Designing an antibody Fv against a YcfA family protein

The target is a YcfA family protein, or possibly one domain of it, with this sequence: MVTRDFSGYDVMKVLVNKGNFERTRVRGDHVRLEWVHPDGSDVETRHVTVPLHDRVRVGTLRQIAENAGAKEFDAFCRWVDRNR

The site includes a long loop, the strands at its base, and parts of nearby helices and shorter loops.

The binder is an antibody Fv that starts as: VH: EVQLVQSGAEVKKPGESLKISCKGSGYTFTRFGIAWVRQMPGKGLEWMGMIRLKKSDTRYSPSFQGQVTISADKSITTAYLQWSSLKASDTAMYYCARAGVSSSEYFAYWGQGTLVTVSS VL: DIVMTQTPLSSPVTLGQPASISCRSSQSLDDVLGGIYLSWLQQRPGQPPRLLIYKVSNRASGVPDRFSGSGAGTDFTLKISRVEAEDVGVYYCMQLYKGQTTFGGGTKVEIK

Backbone model:
Amino acid sequence: MVTRDFSGYDVMKVLVNKGNFERTRVRGDHVRLEWVHPDGSDVETRHVTVPLHDRVRVGTLRQIAENAGAKEFDAFCRWVDRNR
Amino acid sequence: EVQLVQSGAEVKKPGESLKISCKGSGYTFTRFGIAWVRQMPGKGLEWMGMIRLKKSDTRYSPSFQGQVTISADKSITTAYLQWSSLKASDTAMYYCARAGVSSSEYFAYWGQGTLVTVSS
Amino acid sequence: DIVMTQTPLSSPVTLGQPASISCRSSQSLDDVLGGIYLSWLQQRPGQPPRLLIYKVSNRASGVPDRFSGSGAGTDFTLKISRVEAEDVGVYYCMQLYKGQTTFGGGTKVEIK
């Protein structure tokens, strides 16, 4: 059983602190994150919008995981859980 | 063939300015970045920072932020490392290296090094 | 800030025998998004560094198969299966994070 119960702040902080994302802007209760390739190149970009709610809906969490580049949703959730 | 050719050795006094160069050839210069790496005599490697040439932005190691300026002139495919006021502690070998389009190319190509000696 | 710690500092090795170099990061380099950006460089005496291994275990072009890399999490290893005279030098691990690079302190391999 893997938890899927995360706040938007948990998801955002893990993506920024461990996932090579940077905040680019905040609009209302959403934050936009841009992936910084570990090698610093501009060949690949990724963008993720994270709602800063107390609990992110599972469908939204799946979309965040996919847009962030995760191949496996449950692995993404375990990763967020252990790094929050 | 990909080459990075650096400017020649420098002997300077404390307080003087200096700008050293790294000229790239054999590839599309603006698709890659150029990083600068310091190696003090008898010591290891220290990443100083890099310039991404597509976006013309720089990233610095916190240890070097405000201590040096990294820049480039795309028209002559050349990156630069610059000091406004040298210190004796800046005596080191300085390498440029091509930052990658992919991880398999990150630091696959290095300049020959520029020895900078700062002494009174 | 990620700190990369290498051991040993010096590895004297009999010609033809194996060498093993360890690199430990201050935090896990695993992620589920793009792999592990841990590389190894070789610096022979009087020369610029040379890329040996990228993304933990992939040999760079022209690198002999006696060099191998492995690891995950915080612990990474470079092995030379049979040390040759040309392998003398200093070996550095490095990691890439948000367009920045952090080097380990280096391990000197020498023939005893």

H: marks the binder's heavy chain and L: its light chain, while residues without a prefix belong to the target. Numbering is sequential along each chain and follows no antibody scheme. Every verdict on binding, like every structure, comes from computation rather than measurement.

1. Q: Tell me whether H:R59G with L:D30I affects how the starting design binds the target.

A: It seems to: predicted binding weakens, and the pair is dropped. It removes a positive charge from CDR-H2 and a negative one from CDR-L1. Neither design can be placed reliably on the target, so contacts cannot explain the loss.

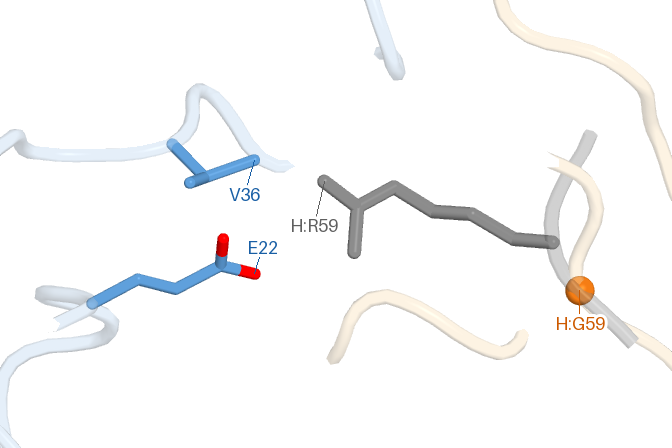
H:R59G is shown near Glu22 and Val36, with the old side chain gray, the new one orange and target residues blue. The close-ups each come from a single predicted structure, whose polar contacts are dashed; some don't hold up in repeat predictions, and the text doesn't count them.

2. Q: Would you keep the variant with H:M50Y and L:L33T, or drop it?

A: Either way; predicted binding hardly shifts, and the starting design stays. CDR-H2 gains an aromatic ring and CDR-L1 trades leucine for a smaller, polar residue, but how the Fv sits remains uncertain.

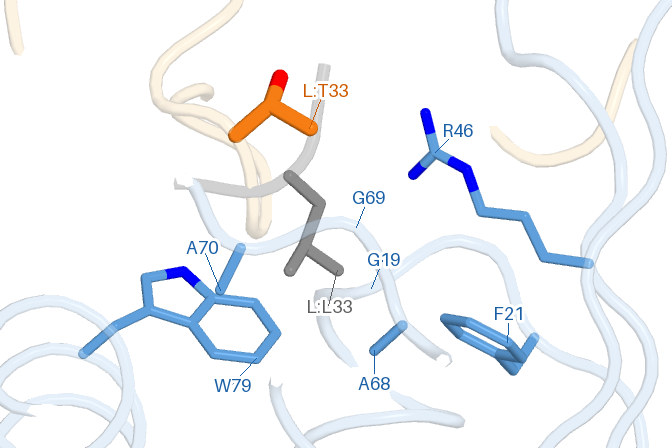
L:L33T is shown with Gly19, Phe21, Arg46, Ala68, Gly69, Ala70 and Trp79.

3. Q: Is binding diminished in the variant with H:K54E and L:L96F?

A: Yes, it is predicted to be, so neither is kept. The mutations reverse a charge in CDR-H2 and enlarge a hydrophobic side chain in CDR-L3. Without a dependable model of the complex, the cause stays open.

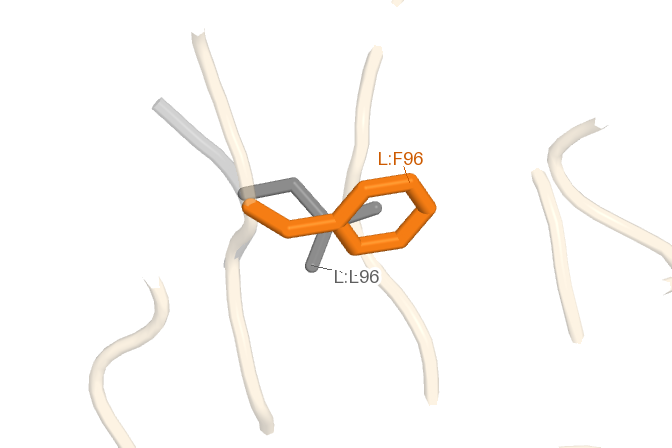
L:L96F is shown with the old binder laid onto the new pose and no target residue close enough to draw.

4. Q: Tell me whether L:Y97T with L:K98D affects binding.

A: It seems to: computed binding weakens, and the starting design stands. CDR-L3 loses a ring and has a charge reversed, but its placement is too uncertain to blame either change.

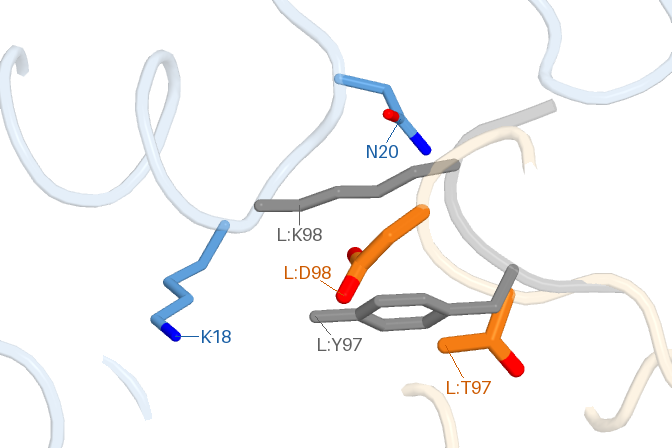
L:K98D and L:Y97T are shown near Lys18 and Asn20, with the old binder laid onto the new pose.

5. Q: Would you keep or drop the variant with H:A99S and L:G34N?

A: Keep it; predicted binding improves, making this the best design so far. The Fv now has a credible position on the target. L:Asn34 in CDR-L1 rests against Trp35 and hydrogen-bonds to Arg46, while H:Ser99 in CDR-H3 only grazes Asp39. An amide is a good acceptor for arginine, which suggests the asparagine matters, though this step does not separate the two mutations.

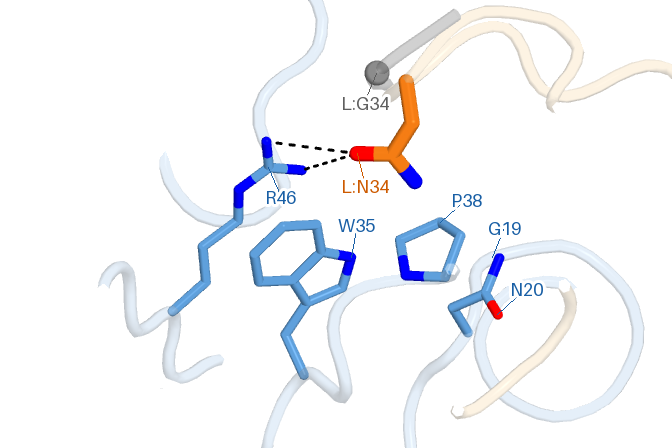
L:G34N is shown with Gly19, Asn20, Trp35, Pro38 and Arg46.

6. Q: Is binding diminished in the L:N34W variant?

A: Yes, predicted binding falls sharply, and L:Asn34 stays. With tryptophan replacing the residue that met Trp35 and Arg46, the Fv no longer docks convincingly. The large indole probably fits poorly, and it lacks the amide oxygen that can accept a hydrogen bond from arginine.

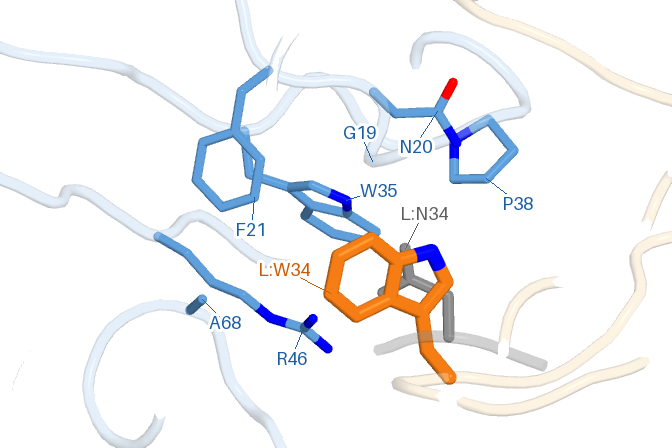
L:N34W is shown among target residues including Asn20, Trp35, Pro38 and Arg46.

7. Q: Tell me whether L:N34G with L:Y37I affects binding.

A: It seems to: modelled binding weakens, and both are discarded. L:Gly34 merely brushes Arg46 and Lys71, without asparagine's hydrogen bond, and L:Ile37 loses tyrosine's packing against His37 and Pro38. Light-chain hydrogen bonds to Asn20 and Phe21 also go. New contacts, including a salt bridge from L:Asp30 to Arg82, apparently do not compensate.

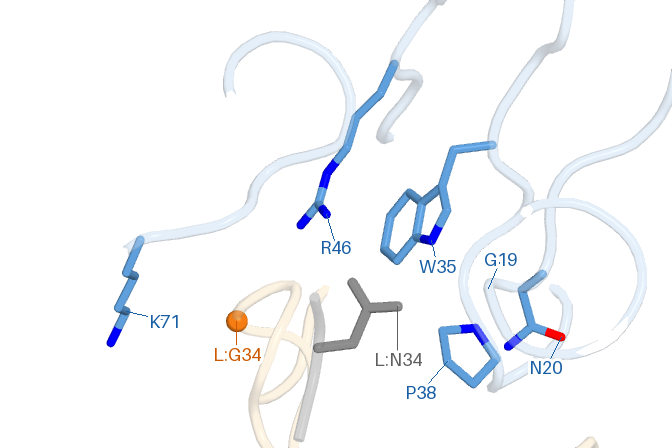
L:N34G is shown with Gly19, Asn20, Trp35, Pro38, Arg46 and Lys71.

8. Q: Would you keep or drop the variant with H:S99R and L:K98I?

A: Either way; predicted binding is about the same, and the best design so far is unchanged. H:Arg99 packs against Asp39, which serine only grazed. L:Ile98 just reaches Asn17 and Asn20, giving up lysine's broad packing and its hydrogen bonds to Val16, Asn20 and Phe21. A gain beside acidic Asp39 may offset that loss, or the lysine's contacts may be worth less than they look.

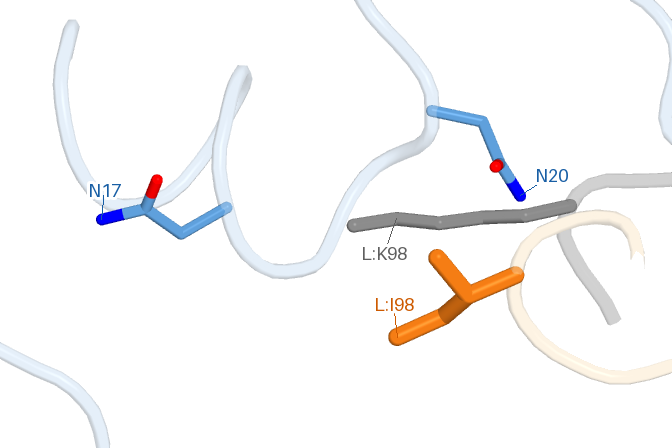
L:K98I is shown near Asn17 and Asn20, with the old binder laid onto the new pose.

9. Q: Is binding diminished in the variant with H:V101T, L:N34G and L:Y37I?

A: Yes, computed binding is weaker, and the variant is set aside. It repeats step 7 and also alters H:Val101, which only skimmed Val43. No reliable complex emerges, so the new contacts are unknown, but losing the hold of CDR-L1 around Trp35, Pro38 and Arg46 is a plausible cause.

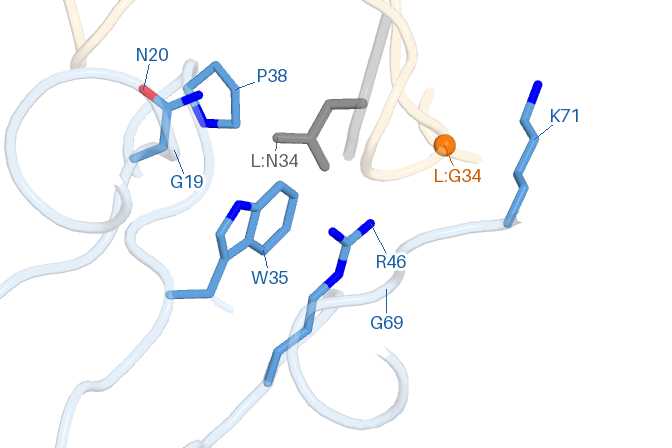
L:N34G is shown among target residues including Trp35, Arg46, Gly69 and Lys71.

10. Q: Tell me whether combining H:Y106P, L:L96K and L:Y97F affects binding.

A: It seems to: predicted binding improves greatly, and all three are carried forward. L:Lys96 keeps leucine's packing against Pro38 and Asp39 and adds a salt bridge to Asp39, as suits a hydrocarbon stem with a positive tip. L:Phe97 loses tyrosine's hydrogen bonds to the Val16 and Asn17 backbone but lies against Asn17, Lys18 and Asn20. H:Pro106 touches Asp39 as tyrosine did, and H:Arg59 gains contact with Val36. The salt bridge is an attractive explanation, but it is not tested alone.

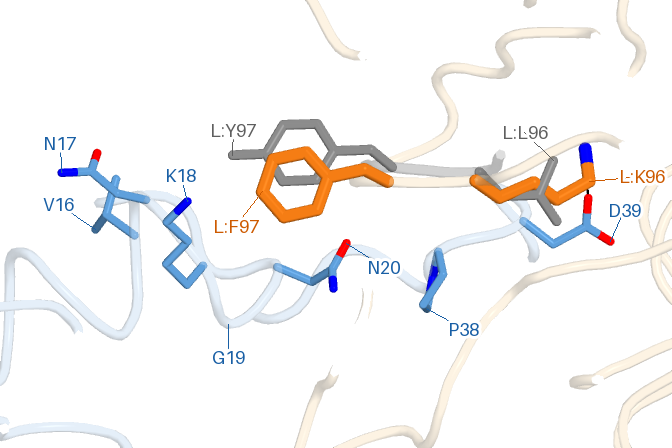
L:Y97F and L:L96K are shown with Val16 through Asn20, Pro38 and Asp39.

11. Q: Would you keep the L:K98E variant or drop it?

A: Keep it; modelled binding improves, and it becomes the best design so far. Lysine's hydrogen bonds and packing around Asn20 and Phe21 give way to a salt bridge between L:Glu98 and Lys18. The Fv also shifts: H:Arg31 takes over from H:Arg52 in pairing with Asp42, H:Phe32 meets Ser41, and H:Met50 leaves Gly40. The benefit may come from both the new charge pair and the new seating.

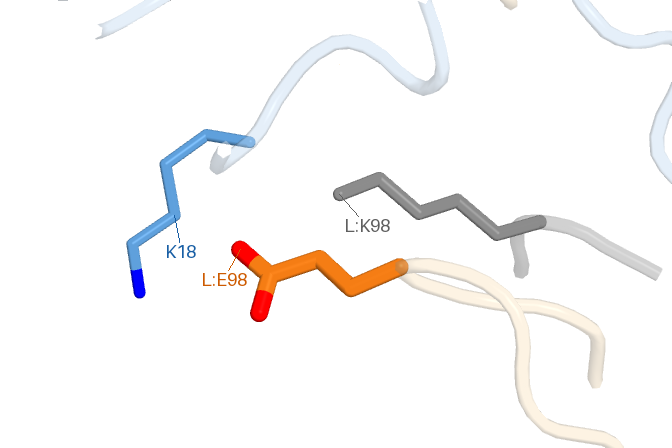
L:K98E is shown near Lys18, with the old binder laid onto the new pose.

12. Q: Is binding diminished in the variant with H:P106A and L:K96I?

A: Yes, the predicted loss is large, and both are rejected. L:Ile96 still lies against Pro38 and Asp39 but cannot form lysine's salt bridge, and H:Arg31 loses its bridge to Asp42. H:Ala106 touches Asp39 more fully than proline did, and some packing appears elsewhere. Packing thus seems a poor substitute for charge pairing along this acidic loop, although losing proline's rigidity may also count.

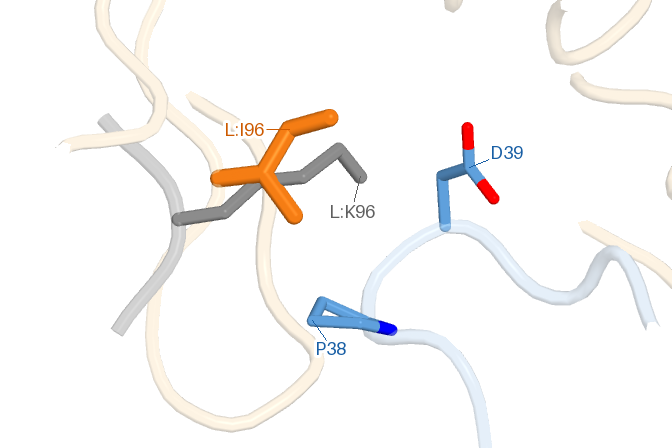
L:K96I is shown with Pro38 and Asp39.

13. Q: Tell me whether H:E105R with L:N34W affects binding.

A: It seems to: computed binding weakens severely, and neither is kept. H:Glu105 made only glancing contact with Asp39, whereas L:Asn34 engaged Trp35 and Arg46. The variant has no trustworthy placement. Tryptophan alone had this effect in step 6, so it may suffice here, leaving the arginine's role unknown.

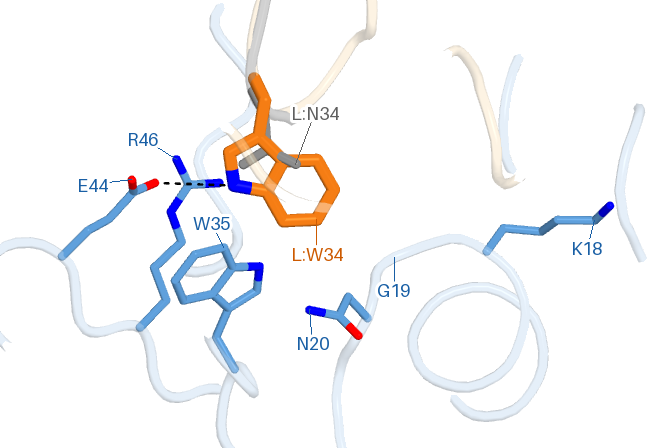
L:N34W is shown with Lys18, Gly19, Asn20, Trp35, Glu44 and Arg46.

14. Q: Would you keep or drop the variant with H:F32Y and H:V101T?

A: Either way; predicted binding scarcely moves, and the pair is not carried forward. H:Tyr32 retains phenylalanine's contact with Val43 but not with Ser41, and H:Thr101 skims Val43 as valine did. Neither new hydroxyl finds a hydrogen-bond partner on the target, which may explain the indifference.

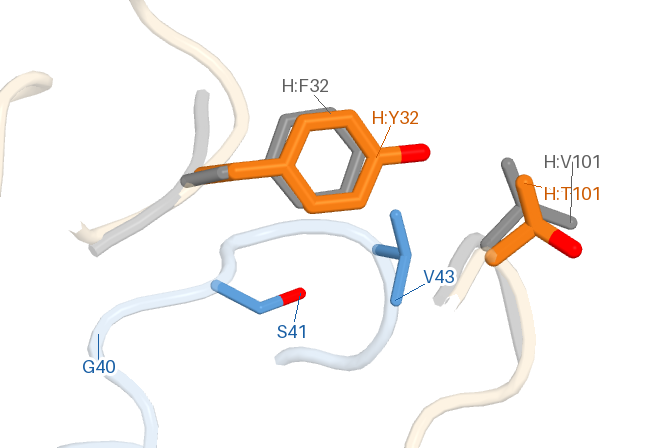
H:F32Y and H:V101T are shown with Gly40, Ser41 and Val43.

15. Q: Is binding diminished in the variant with H:P106Y and L:E98N?

A: Yes, modelled binding is far weaker, so the best design so far stands. Neutral L:Asn98 loses the salt bridge to Lys18 and only brushes Asn17 and Asn20. H:Tyr106 makes fuller contact with Asp39 than proline, but heavy-chain contacts elsewhere lapse, including the backbone hydrogen bond between H:Gly33 and Gly40. Both the missing charge and the added bulk could contribute.

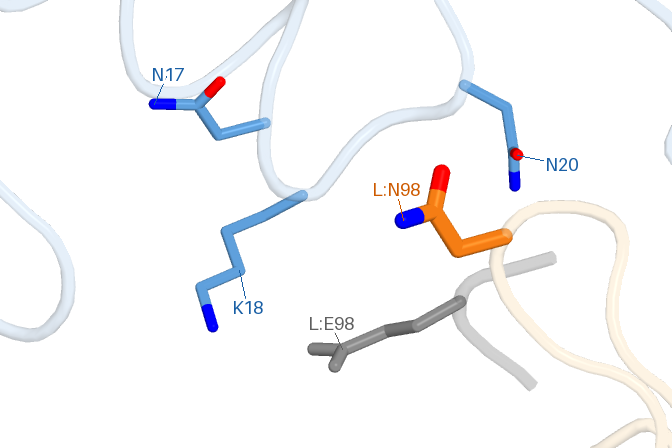
L:E98N is shown with Asn17, Lys18 and Asn20.

16. Q: Tell me whether L:E98Q affects binding.

A: It seems to: predicted binding drops steeply, and L:Glu98 is retained. Glutamine still lies against Lys18 but forms no salt bridge. H:Met50, H:Arg52 and H:Arg59 also lose contacts with Asp39, Val36 and Asn20, respectively. Since glutamine has nearly the shape of glutamate, this single mutation points to the negative charge as what matters in this arrangement.

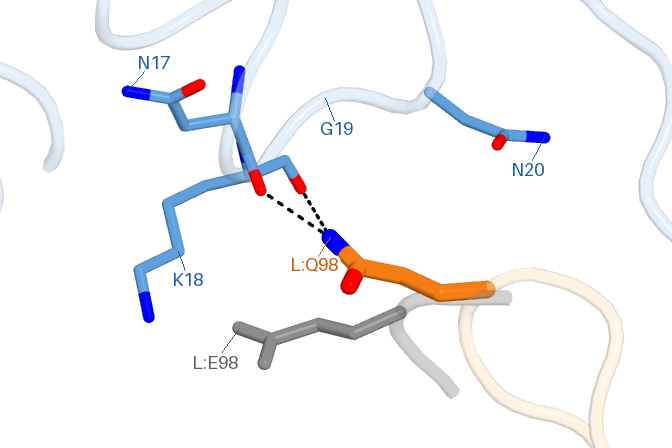
L:E98Q is shown with Asn17, Lys18, Gly19 and Asn20.

17. Q: Would you keep or drop the variant with H:M50Y and L:Y37I?

A: Keep it; computed binding improves, and both are carried forward. H:Tyr50 extends methionine's contact with Asp39 to Gly40, where the absence of a side chain may let a flat ring approach the backbone. L:Ile37 gives up tyrosine's hydrogen bond to Asp39 and hardly reaches Pro38. Elsewhere H:Arg31 gains Val43, while H:Ser103 leaves Glu44 and L:Asn34 leaves Trp35. Both mutations appeared earlier without benefit, alongside different partners, so their value probably depends on context, and neither can take sole credit.

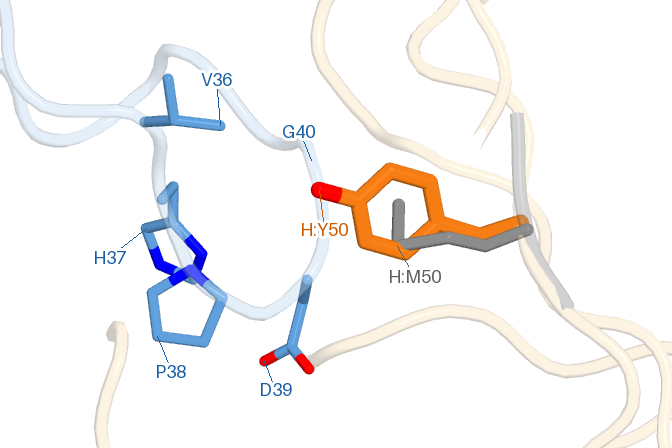
H:M50Y is shown with Val36, His37, Pro38, Asp39 and Gly40.

18. Q: Is binding diminished in the variant with H:R31M, H:R52Y and H:S99H?

A: Yes, it is predicted to be much weaker, and all three are dropped. H:Met31 keeps the backbone-to-backbone hydrogen bond with Asp42 but loses the salt bridge. H:Tyr52 trades a salt bridge with Glu22 for a hydrogen bond to Asp42, and L:Glu98 loses its bridge to Lys18. H:His99 adds His37 and Ser41 to serine's contact with Asp39, yet the wider packing apparently cannot replace the lost charge pairs.

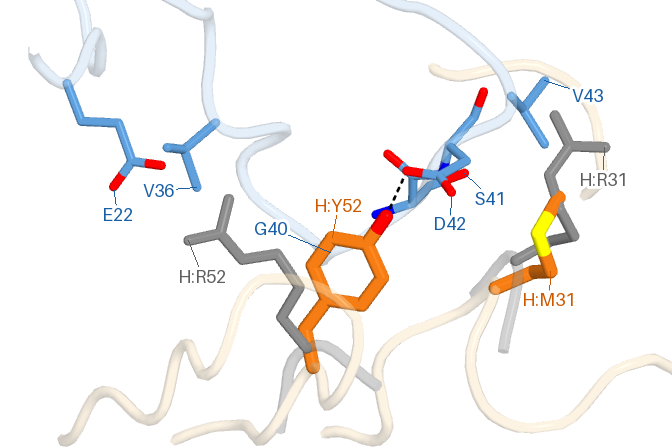
H:R52Y and H:R31M are shown with Glu22, Val36 and Gly40 through Val43.

The best design overall comes from step 17. It carries H:M50Y, H:A99S, H:Y106P, L:G34N, L:Y37I, L:L96K, L:Y97F and L:K98E. Its interface is modelled with confidence, and it is predicted to bind far better than the start.

Its sequence is: VH: EVQLVQSGAEVKKPGESLKISCKGSGYTFTRFGIAWVRQMPGKGLEWMGYIRLKKSDTRYSPSFQGQVTISADKSITTAYLQWSSLKASDTAMYYCARSGVSSSEPFAYWGQGTLVTVSS VL: DIVMTQTPLSSPVTLGQPASISCRSSQSLDDVLNGIILSWLQQRPGQPPRLLIYKVSNRASGVPDRFSGSGAGTDFTLKISRVEAEDVGVYYCMQKFEGQTTFGGGTKVEIK

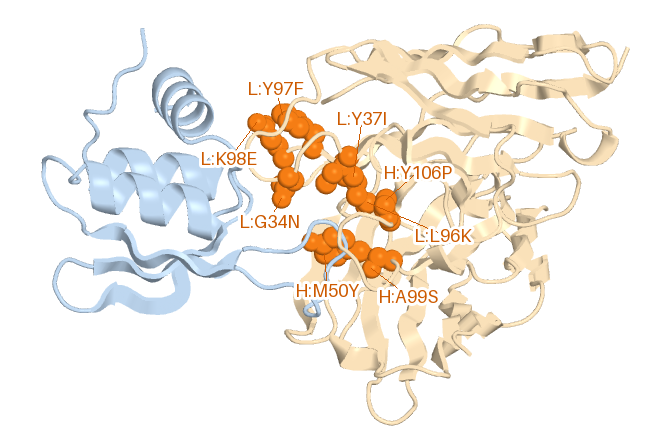
The final complex is shown with the target pale blue, the binder pale orange and the side chains that differ from the start as orange spheres.

For this target, the predictions favor matched charges. The clearest case is L:Glu98 opposite Lys18, although aspartate there, paired with L:Y97T, did not help the starting design. The target's acidic residues are best met by long, positive side chains: L:Lys96 at Asp39, H:Arg31 and H:Lys54 at Asp42, and H:Arg52 and H:Lys55 at Glu22. None of these positive residues is tested alone.

Around those charges, the models favor a small hydrogen-bond acceptor, L:Asn34, beside Arg46, and aromatic rings against the long loop, with H:Tyr50 at Asp39 and Gly40 and H:Phe32 at Val43. The final model also has backbone hydrogen bonds from H:Arg31 and H:Gly33 to that loop, and hydrophobic L:Val32 and L:Leu33 against the patch around Ala75, Phe76 and Trp79. The predictions argue against tryptophan, and probably glycine, in place of L:Asn34, against neutral amides in place of L:Glu98, and against giving up salt bridges for extra packing.